# Shaping a nanobody against a DUF1844 protein

A phenylalanine sits on a loop of the target, an actinomycete DUF1844 domain-containing protein, beside helices that mix greasy and charged side chains. This surface is the site for our binder, a nanobody. Every structure and binding verdict here comes from computation, with nothing measured.

Target sequence: MAQEPHSTSATRDLMRLSAVEILGAHATDLMTAAAVKLGLFENTEEEQDLAEARILIEALAGLINAAAPQLGHHHAAPLRDGLSTLQKAFREAQEIPDPPGEGPGEGQSRRR

Starting nanobody: EVQLVESGGGLVQAGGSLRLSCVASGITSLSLFFAWYRQPPGNERDWVATILSGRTYYADSVKGRFTVSRDNAKNTLYLQMNSLEPEDTATYYCWDFGRNIWGQGTLVTVSS

In silico complex, binder last:
Amino acid sequence: MAQEPHSTSATRDLMRLSAVEILGAHATDLMTAAAVKLGLFENTEEEQDLAEARILIEALAGLINAAAPQLGHHHAAPLRDGLSTLQKAFREAQEIPDPPGEGPGEGQSRRR
Amino acid sequence: EVQLVESGGGLVQAGGSLRLSCVASGITSLSLFFAWYRQPPGNERDWVATILSGRTYYADSVKGRFTVSRDNAKNTLYLQMNSLEPEDTATYYCWDFGRNIWGQGTLVTVSS
Repeated sequence: MAQEPHSTSATRDLMRLSAVEILGAHATDLMTAAAVKLGLFENTEEEQDLAEARILIEALAGLINAAAPQLGHHHAAPLRDGLSTLQKAFREAQEIPDPPGEGPGEGQSRRR
Repeated sequence: EVQLVESGGGLVQAGGSLRLSCVASGITSLSLFFAWYRQPPGNERDWVATILSGRTYYADSVKGRFTVSRDNAKNTLYLQMNSLEPEDTATYYCWDFGRNIWGQGTLVTVSS
């Protein structure tokens, strides 16, 4: 059995990144995934899955809320703006939008 | 390496128009998710407009006057600014939500 050089290399890569950098990258992935599930990728509205998009937006909001005190304003503000945009897009995709404050990620401790 | 480079800023009289460009280099395809921000002298960076795939969103202060668009073939994001006001004076930055990176900014000065 060959040794596990890929596992060791992946661990070294993570050792070079700060927690802020790791969290930012994951937030970025969640933003992209949510946009895809909203059917916004390349005119693919028929692939829209609002149940999946809701889960991803909720998770993104939780990640940003937990990370924001450590990220600082410069890093957190654009992430919150991206979340807000996704929340607007989600509401626009619903036939009957959630009431204000009841959409995905809107119940987090985050202030406006 | 991925870089965003803004251009098109300059001095313009109130009521005038400018088109800003943001060229992304070091990538093979444009991200789904971009924004324009602006930083007035001595102030914090403010959100201006977002493009999420085919959807656009605008700050109330620029709605109806500014239009964001993109040219995927040129990896370029645009901000068309019409009916400019002195309050639009700022350094304008593009932001790539998919890669969590900023451009260097381009200065717009609107004289009365």

Numbering runs sequentially along each chain rather than following an antibody scheme. Replacements are always in the binder, and each round is compared with the current lead, initially the starting nanobody.

## 1. T50N

T50, in the binder's CDR2 loop, rests against target T85. How does T50N affect binding?

Result: It is predicted to underperform the lead. N50 hydrogen-bonds to T85, but binder F97 loses contact with target D81. The slightly longer side chain may disturb a close fit.

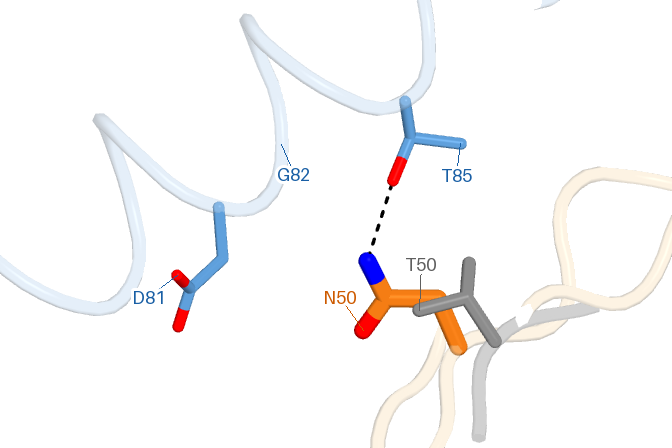
T50N near target D81, G82 and T85, with the old side chain gray, the new one orange and target residues blue. Each close-up shows one of several predicted models, with close polar atoms joined by dashes; the text goes by what most predictions agree on, which may be fewer bonds.

## 2. R55Y

R55 in CDR2 lies against target L40 and forms a salt bridge with E92. How does R55Y compare with the lead?

Result: Its predicted affinity falls far short, and no reliable pose emerges. Tyrosine cannot supply the positive charge that E92 probably favors.

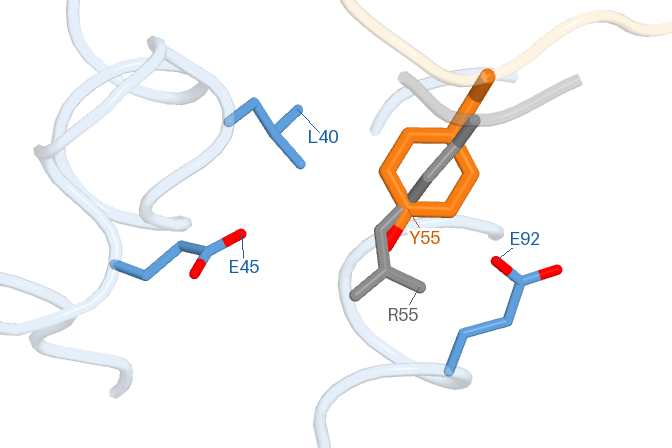
R55Y with target L40, E45 and E92.

## 3. L32Y, L52N, S53N, F97T

L32 in CDR1 touches target F41. In CDR2, L52 meets target L40 and T85, while S53 touches L40 and hydrogen-bonds to its backbone. F97 in CDR3 covers target M31, D81 and G82. Is a variant with L32Y, L52N, S53N and F97T a worse binder?

Result: Yes, it is predicted to be far worse, with no dependable placement. Losing hydrophobic surface may matter, but no single replacement can be blamed.

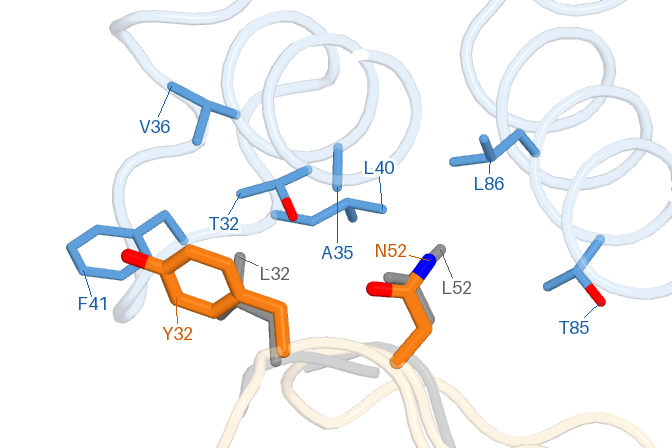
L52N and L32Y laid onto the lead's pose, near target L40, F41 and T85.

## 4. L52A, Y57L, G98A, R99K

Besides L52, this round changes Y57 in CDR2, which lies along target T85, K88 and E92 and hydrogen-bonds to E92. In CDR3, G98 grazes target T28 and T32, and R99 has no lasting contact. Do L52A, Y57L, G98A and R99K together qualify as an improvement?

Result: They don't; predicted binding drops steeply and the pose is uncertain. Trimming the CDR2 side chains is a plausible, unisolated cause.

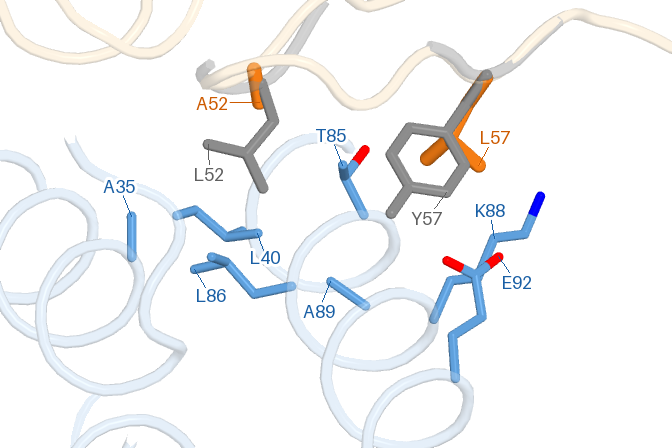
Y57L and L52A laid onto the lead's pose, near target L40, T85, K88 and E92.

## 5. Y57N

Now Y57 alone changes, where it meets target T85, K88 and E92. Is binding lost with Y57N?

Result: Yes, predicted binding declines sharply, leaving no trustworthy pose. Asparagine can hydrogen-bond, but probably lacks the ring's reach and broad face.

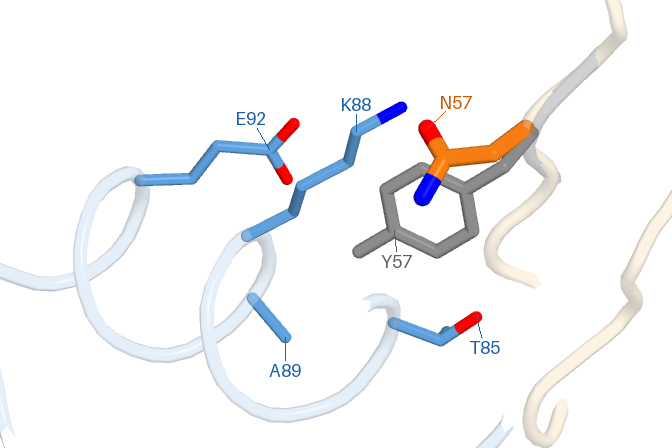
Y57N laid onto the lead's pose, beside target T85, K88, A89 and E92.

## 6. F33Y

F33 in CDR1 nestles among target M31, G82, T85 and L86. What does F33Y do to binding?

Result: It is expected to underperform badly, and its placement is unresolved. The added hydroxyl may lack a partner in this largely greasy patch.

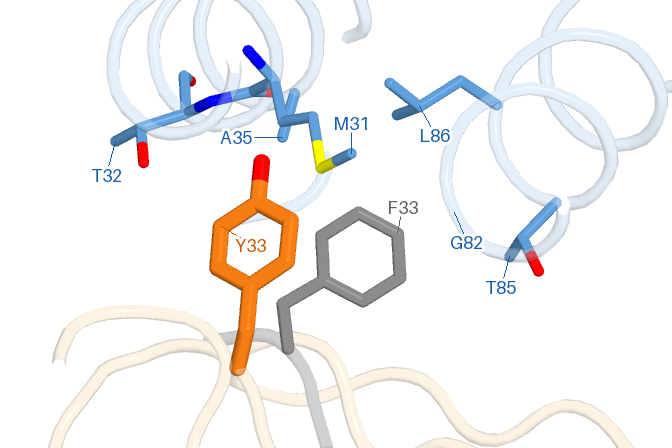
F33Y near target M31, G82, T85 and L86.

## 7. L52H, Y57R, F97M, R99N

L52 touches target L40 and T85, Y57 spans T85, K88 and E92, F97 covers M31, D81 and G82, and R99 has no steady partner. How does the combination of L52H, Y57R, F97M and R99N compare?

Result: It falls far short in predicted affinity, without a credible pose. Losing both aromatic rings could contribute, though the effects cannot be separated.

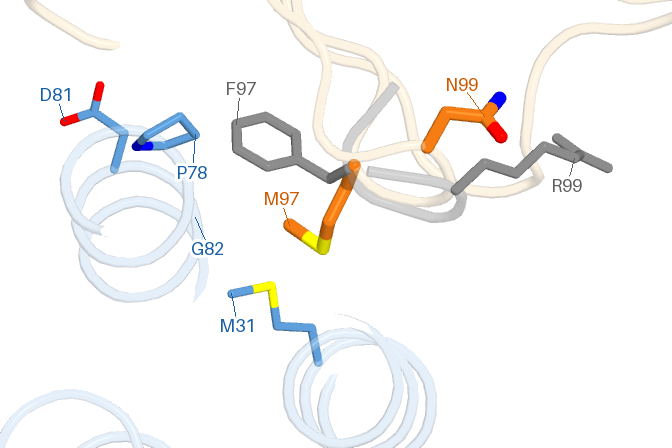
F97M and R99N with target M31, P78, D81 and G82.

## 8. L32G

Binder L32 leans on the target's loop phenylalanine, F41. Is L32G, which removes the side chain, worse?

Result: No, it is predicted to be about equivalent, and the lead stays. G32 only brushes F41, suggesting that the leucine's contact contributes little.

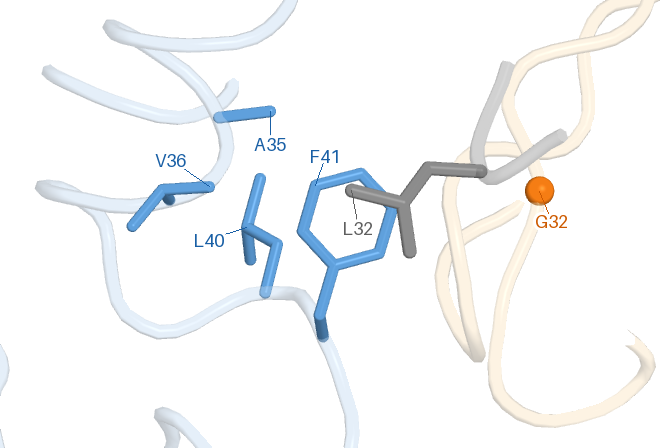
L32G near target A35, V36, L40 and F41.

## 9. S53Q

Binder S53 touches target L40 and hydrogen-bonds to its backbone. Does S53Q qualify as an improvement?

Result: It doesn't; predicted binding goes down. Q53 meets target F41 instead, while binder Y57 loses its packing against E92 and F97 its contact with D81. The longer side chain may nudge the binder out of position.

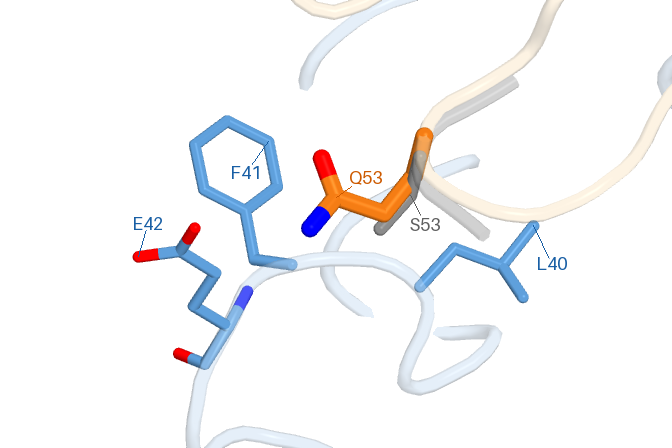
S53Q beside target L40, F41 and E42.

## 10. T50Q

We return to binder T50, against target T85. Is binding lost with T50Q?

Result: Yes, modelled binding declines greatly, and no firm pose is found. Glutamine is longer than asparagine and fares worse, which suggests limited room.

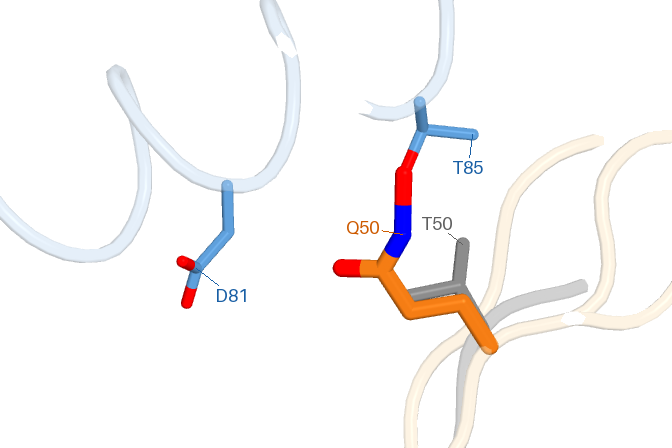
T50Q with target D81 and T85.

## 11. L32W, F33L, L52M, N100I

L32 touches target F41, F33 sits in the patch around M31 and L86, and L52 meets L40 and T85. N100 in CDR3 skims target G24 and T28. How do L32W, F33L, L52M and N100I affect binding?

Result: They are predicted to underperform the lead. W32 spreads over target M31, T32, A35 and F41, hydrogen-bonding to T32. M52 meets T85 and L86, and I100 meets G24. However, L33 hardly reaches M31, and binder Y57 loses its hydrogen bond to E92. Such losses may outweigh the gains.

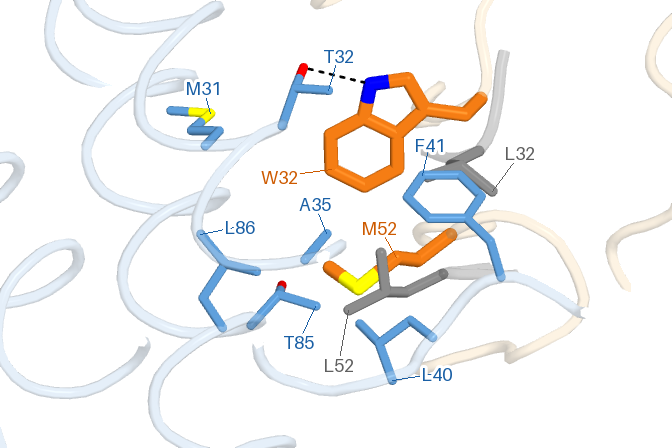
L52M and L32W near target M31, T32, F41, T85 and L86.

## 12. G98I

Binder G98, lacking a side chain, only grazes target T28 and T32. How does G98I compare?

Result: It outperforms the lead in predicted affinity and is carried forward. I98 settles against T32, probably filling empty space with hydrophobic surface that suits threonine's methyl group.

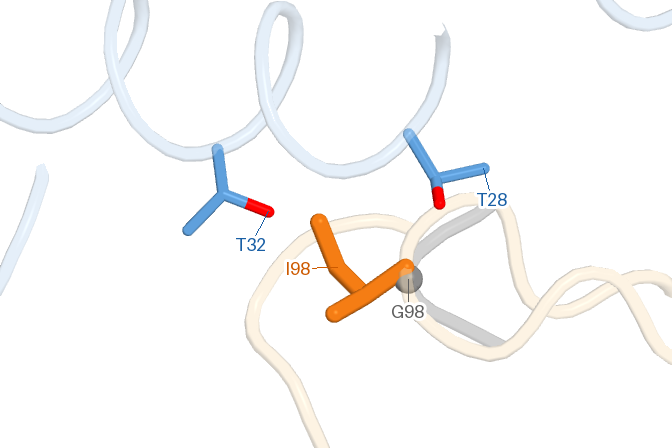
G98I with target T28 and T32.

## 13. Y57K

Binder Y57 lies along target T85 and K88 and hydrogen-bonds to E92. Is Y57K worse?

Result: Yes, it is predicted to be far worse, with no convincing pose. Lysine could pair with E92, but charge apparently cannot substitute for the ring.

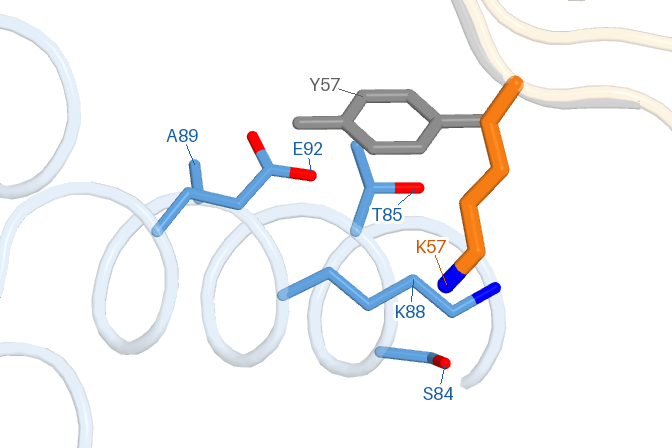
Y57K laid onto the lead's pose, near target T85, K88 and E92.

## 14. Y57E

The same tyrosine, beside target K88 and E92, now takes a negative charge. Does Y57E qualify as an improvement?

Result: It doesn't; predicted binding plunges and the pose is unsettled. E92 may repel glutamate, but the missing ring better explains why neutral and positive replacements also suffer.

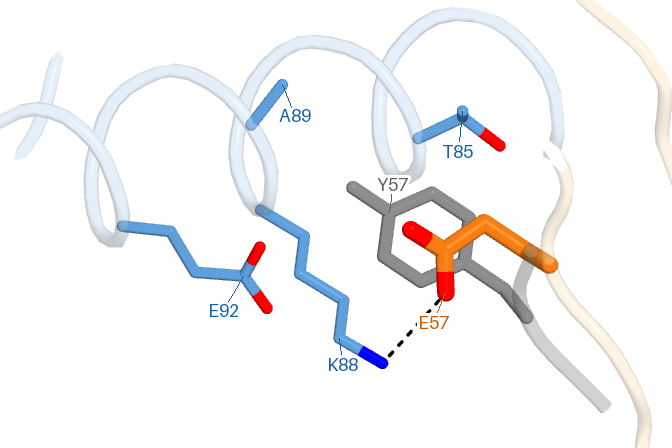
Y57E beside target T85, K88, A89 and E92.

## 15. T50R

Binder T50 touches target T85, with the acidic D81 nearby. Is binding lost with T50R?

Result: Yes, predicted binding falls heavily, without a reliable pose. As with asparagine and glutamine, crowding seems likely, whatever attraction D81 offers.

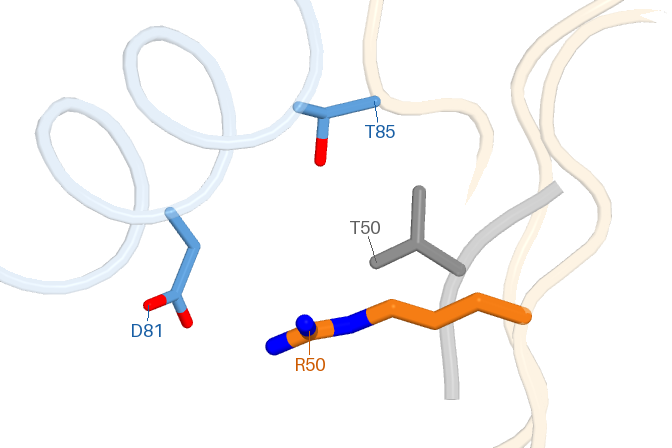
T50R with target D81 and T85.

## 16. N100R

In the current lead, binder N100 rests on target T28. What does N100R do to binding?

Result: It is predicted to outperform the lead, and joins G98I in the new one. R100 lies along target G24 and T28 and hydrogen-bonds to the G24 backbone. That extra reach probably outweighs binder Y37 losing contact with target P78.

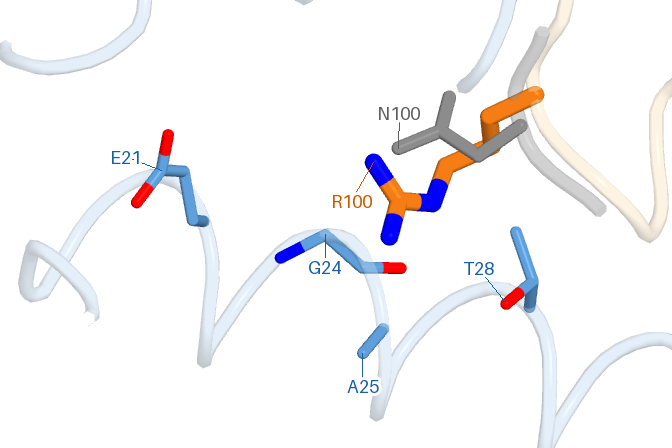
N100R near target E21, G24, A25 and T28.

## 17. S29R

S29 in the binder's CDR1 has no lasting target contact. How does S29R compare?

Result: It closely matches the lead in predicted affinity and is not kept. R29 forms a salt bridge with target E42, but water may compete with this pairing at the interface's edge.

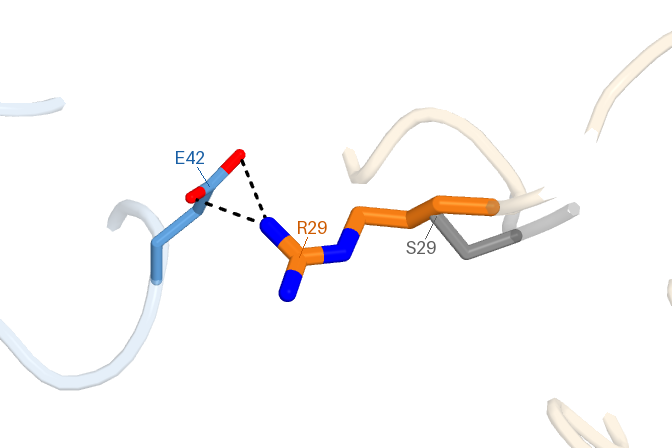
S29R with target E42.

## 18. F33W, S53G, R55K, F97Y

F33 sits among target M31, G82, T85 and L86, and S53 hydrogen-bonds to the L40 backbone. R55 pairs with target E92, and F97 now touches D81 and G82. Is the variant with F33W, S53G, R55K and F97Y worse?

Result: No, it is predicted to be better, and becomes the lead. W33 keeps contact with target M31, G82 and L86, K55 preserves the salt bridge, and G53 only skims L40. Y97 touches M31, P78 and G82 and hydrogen-bonds to the backbones of the last two. Binder T50 and L52 both lose contact with T85. The Y97 bonds may help, but credit belongs to the group.

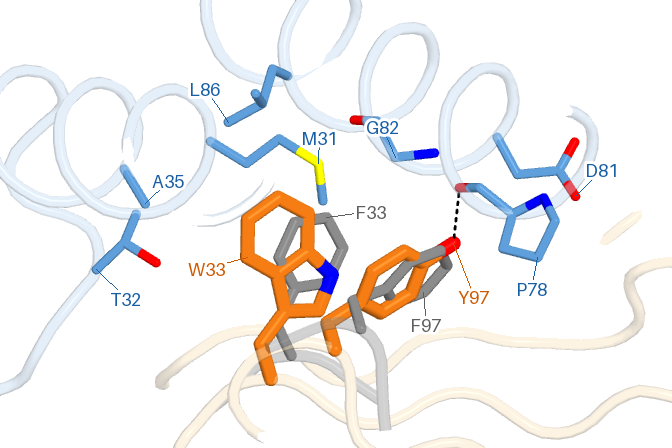
F33W and F97Y near target M31, P78, G82 and L86.

## What this target wants

The best design carries F33W, S53G, R55K, F97Y, G98I and N100R. It is predicted to bind far better than the start, with a confidently modelled interface.

Final nanobody: EVQLVESGGGLVQAGGSLRLSCVASGITSLSLWFAWYRQPPGNERDWVATILGGKTYYADSVKGRFTVSRDNAKNTLYLQMNSLEPEDTATYYCWDYIRRIWGQGTLVTVSS

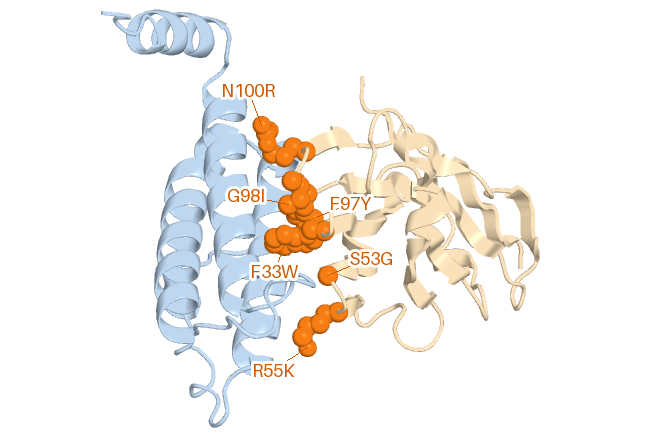
The final complex, with the target pale blue, the binder pale orange and side chains changed from the start as orange spheres.

The predictions favor aromatic side chains at the binder's core contacts: phenylalanine or tryptophan at 33 against target M31 and L86, tyrosine at 57 along T85, K88 and E92, and phenylalanine or tyrosine at 97 over G82. They also favor a positive charge at binder 55 for target E92, isoleucine at 98 against T32, and arginine at 100 along G24 and T28.

Binder L52 stays against the target's loop, while Y37 hydrogen-bonds to target D81 and W95 and W102 rest on P78; none is tested alone. Binder positions 29 and 32 appear more forgiving.

The predictions argue against longer side chains at binder 50 and 53, tyrosine at 33 or 55, and giving up the ring at 57. A new hydrogen bond or salt bridge does not by itself ensure better predicted binding.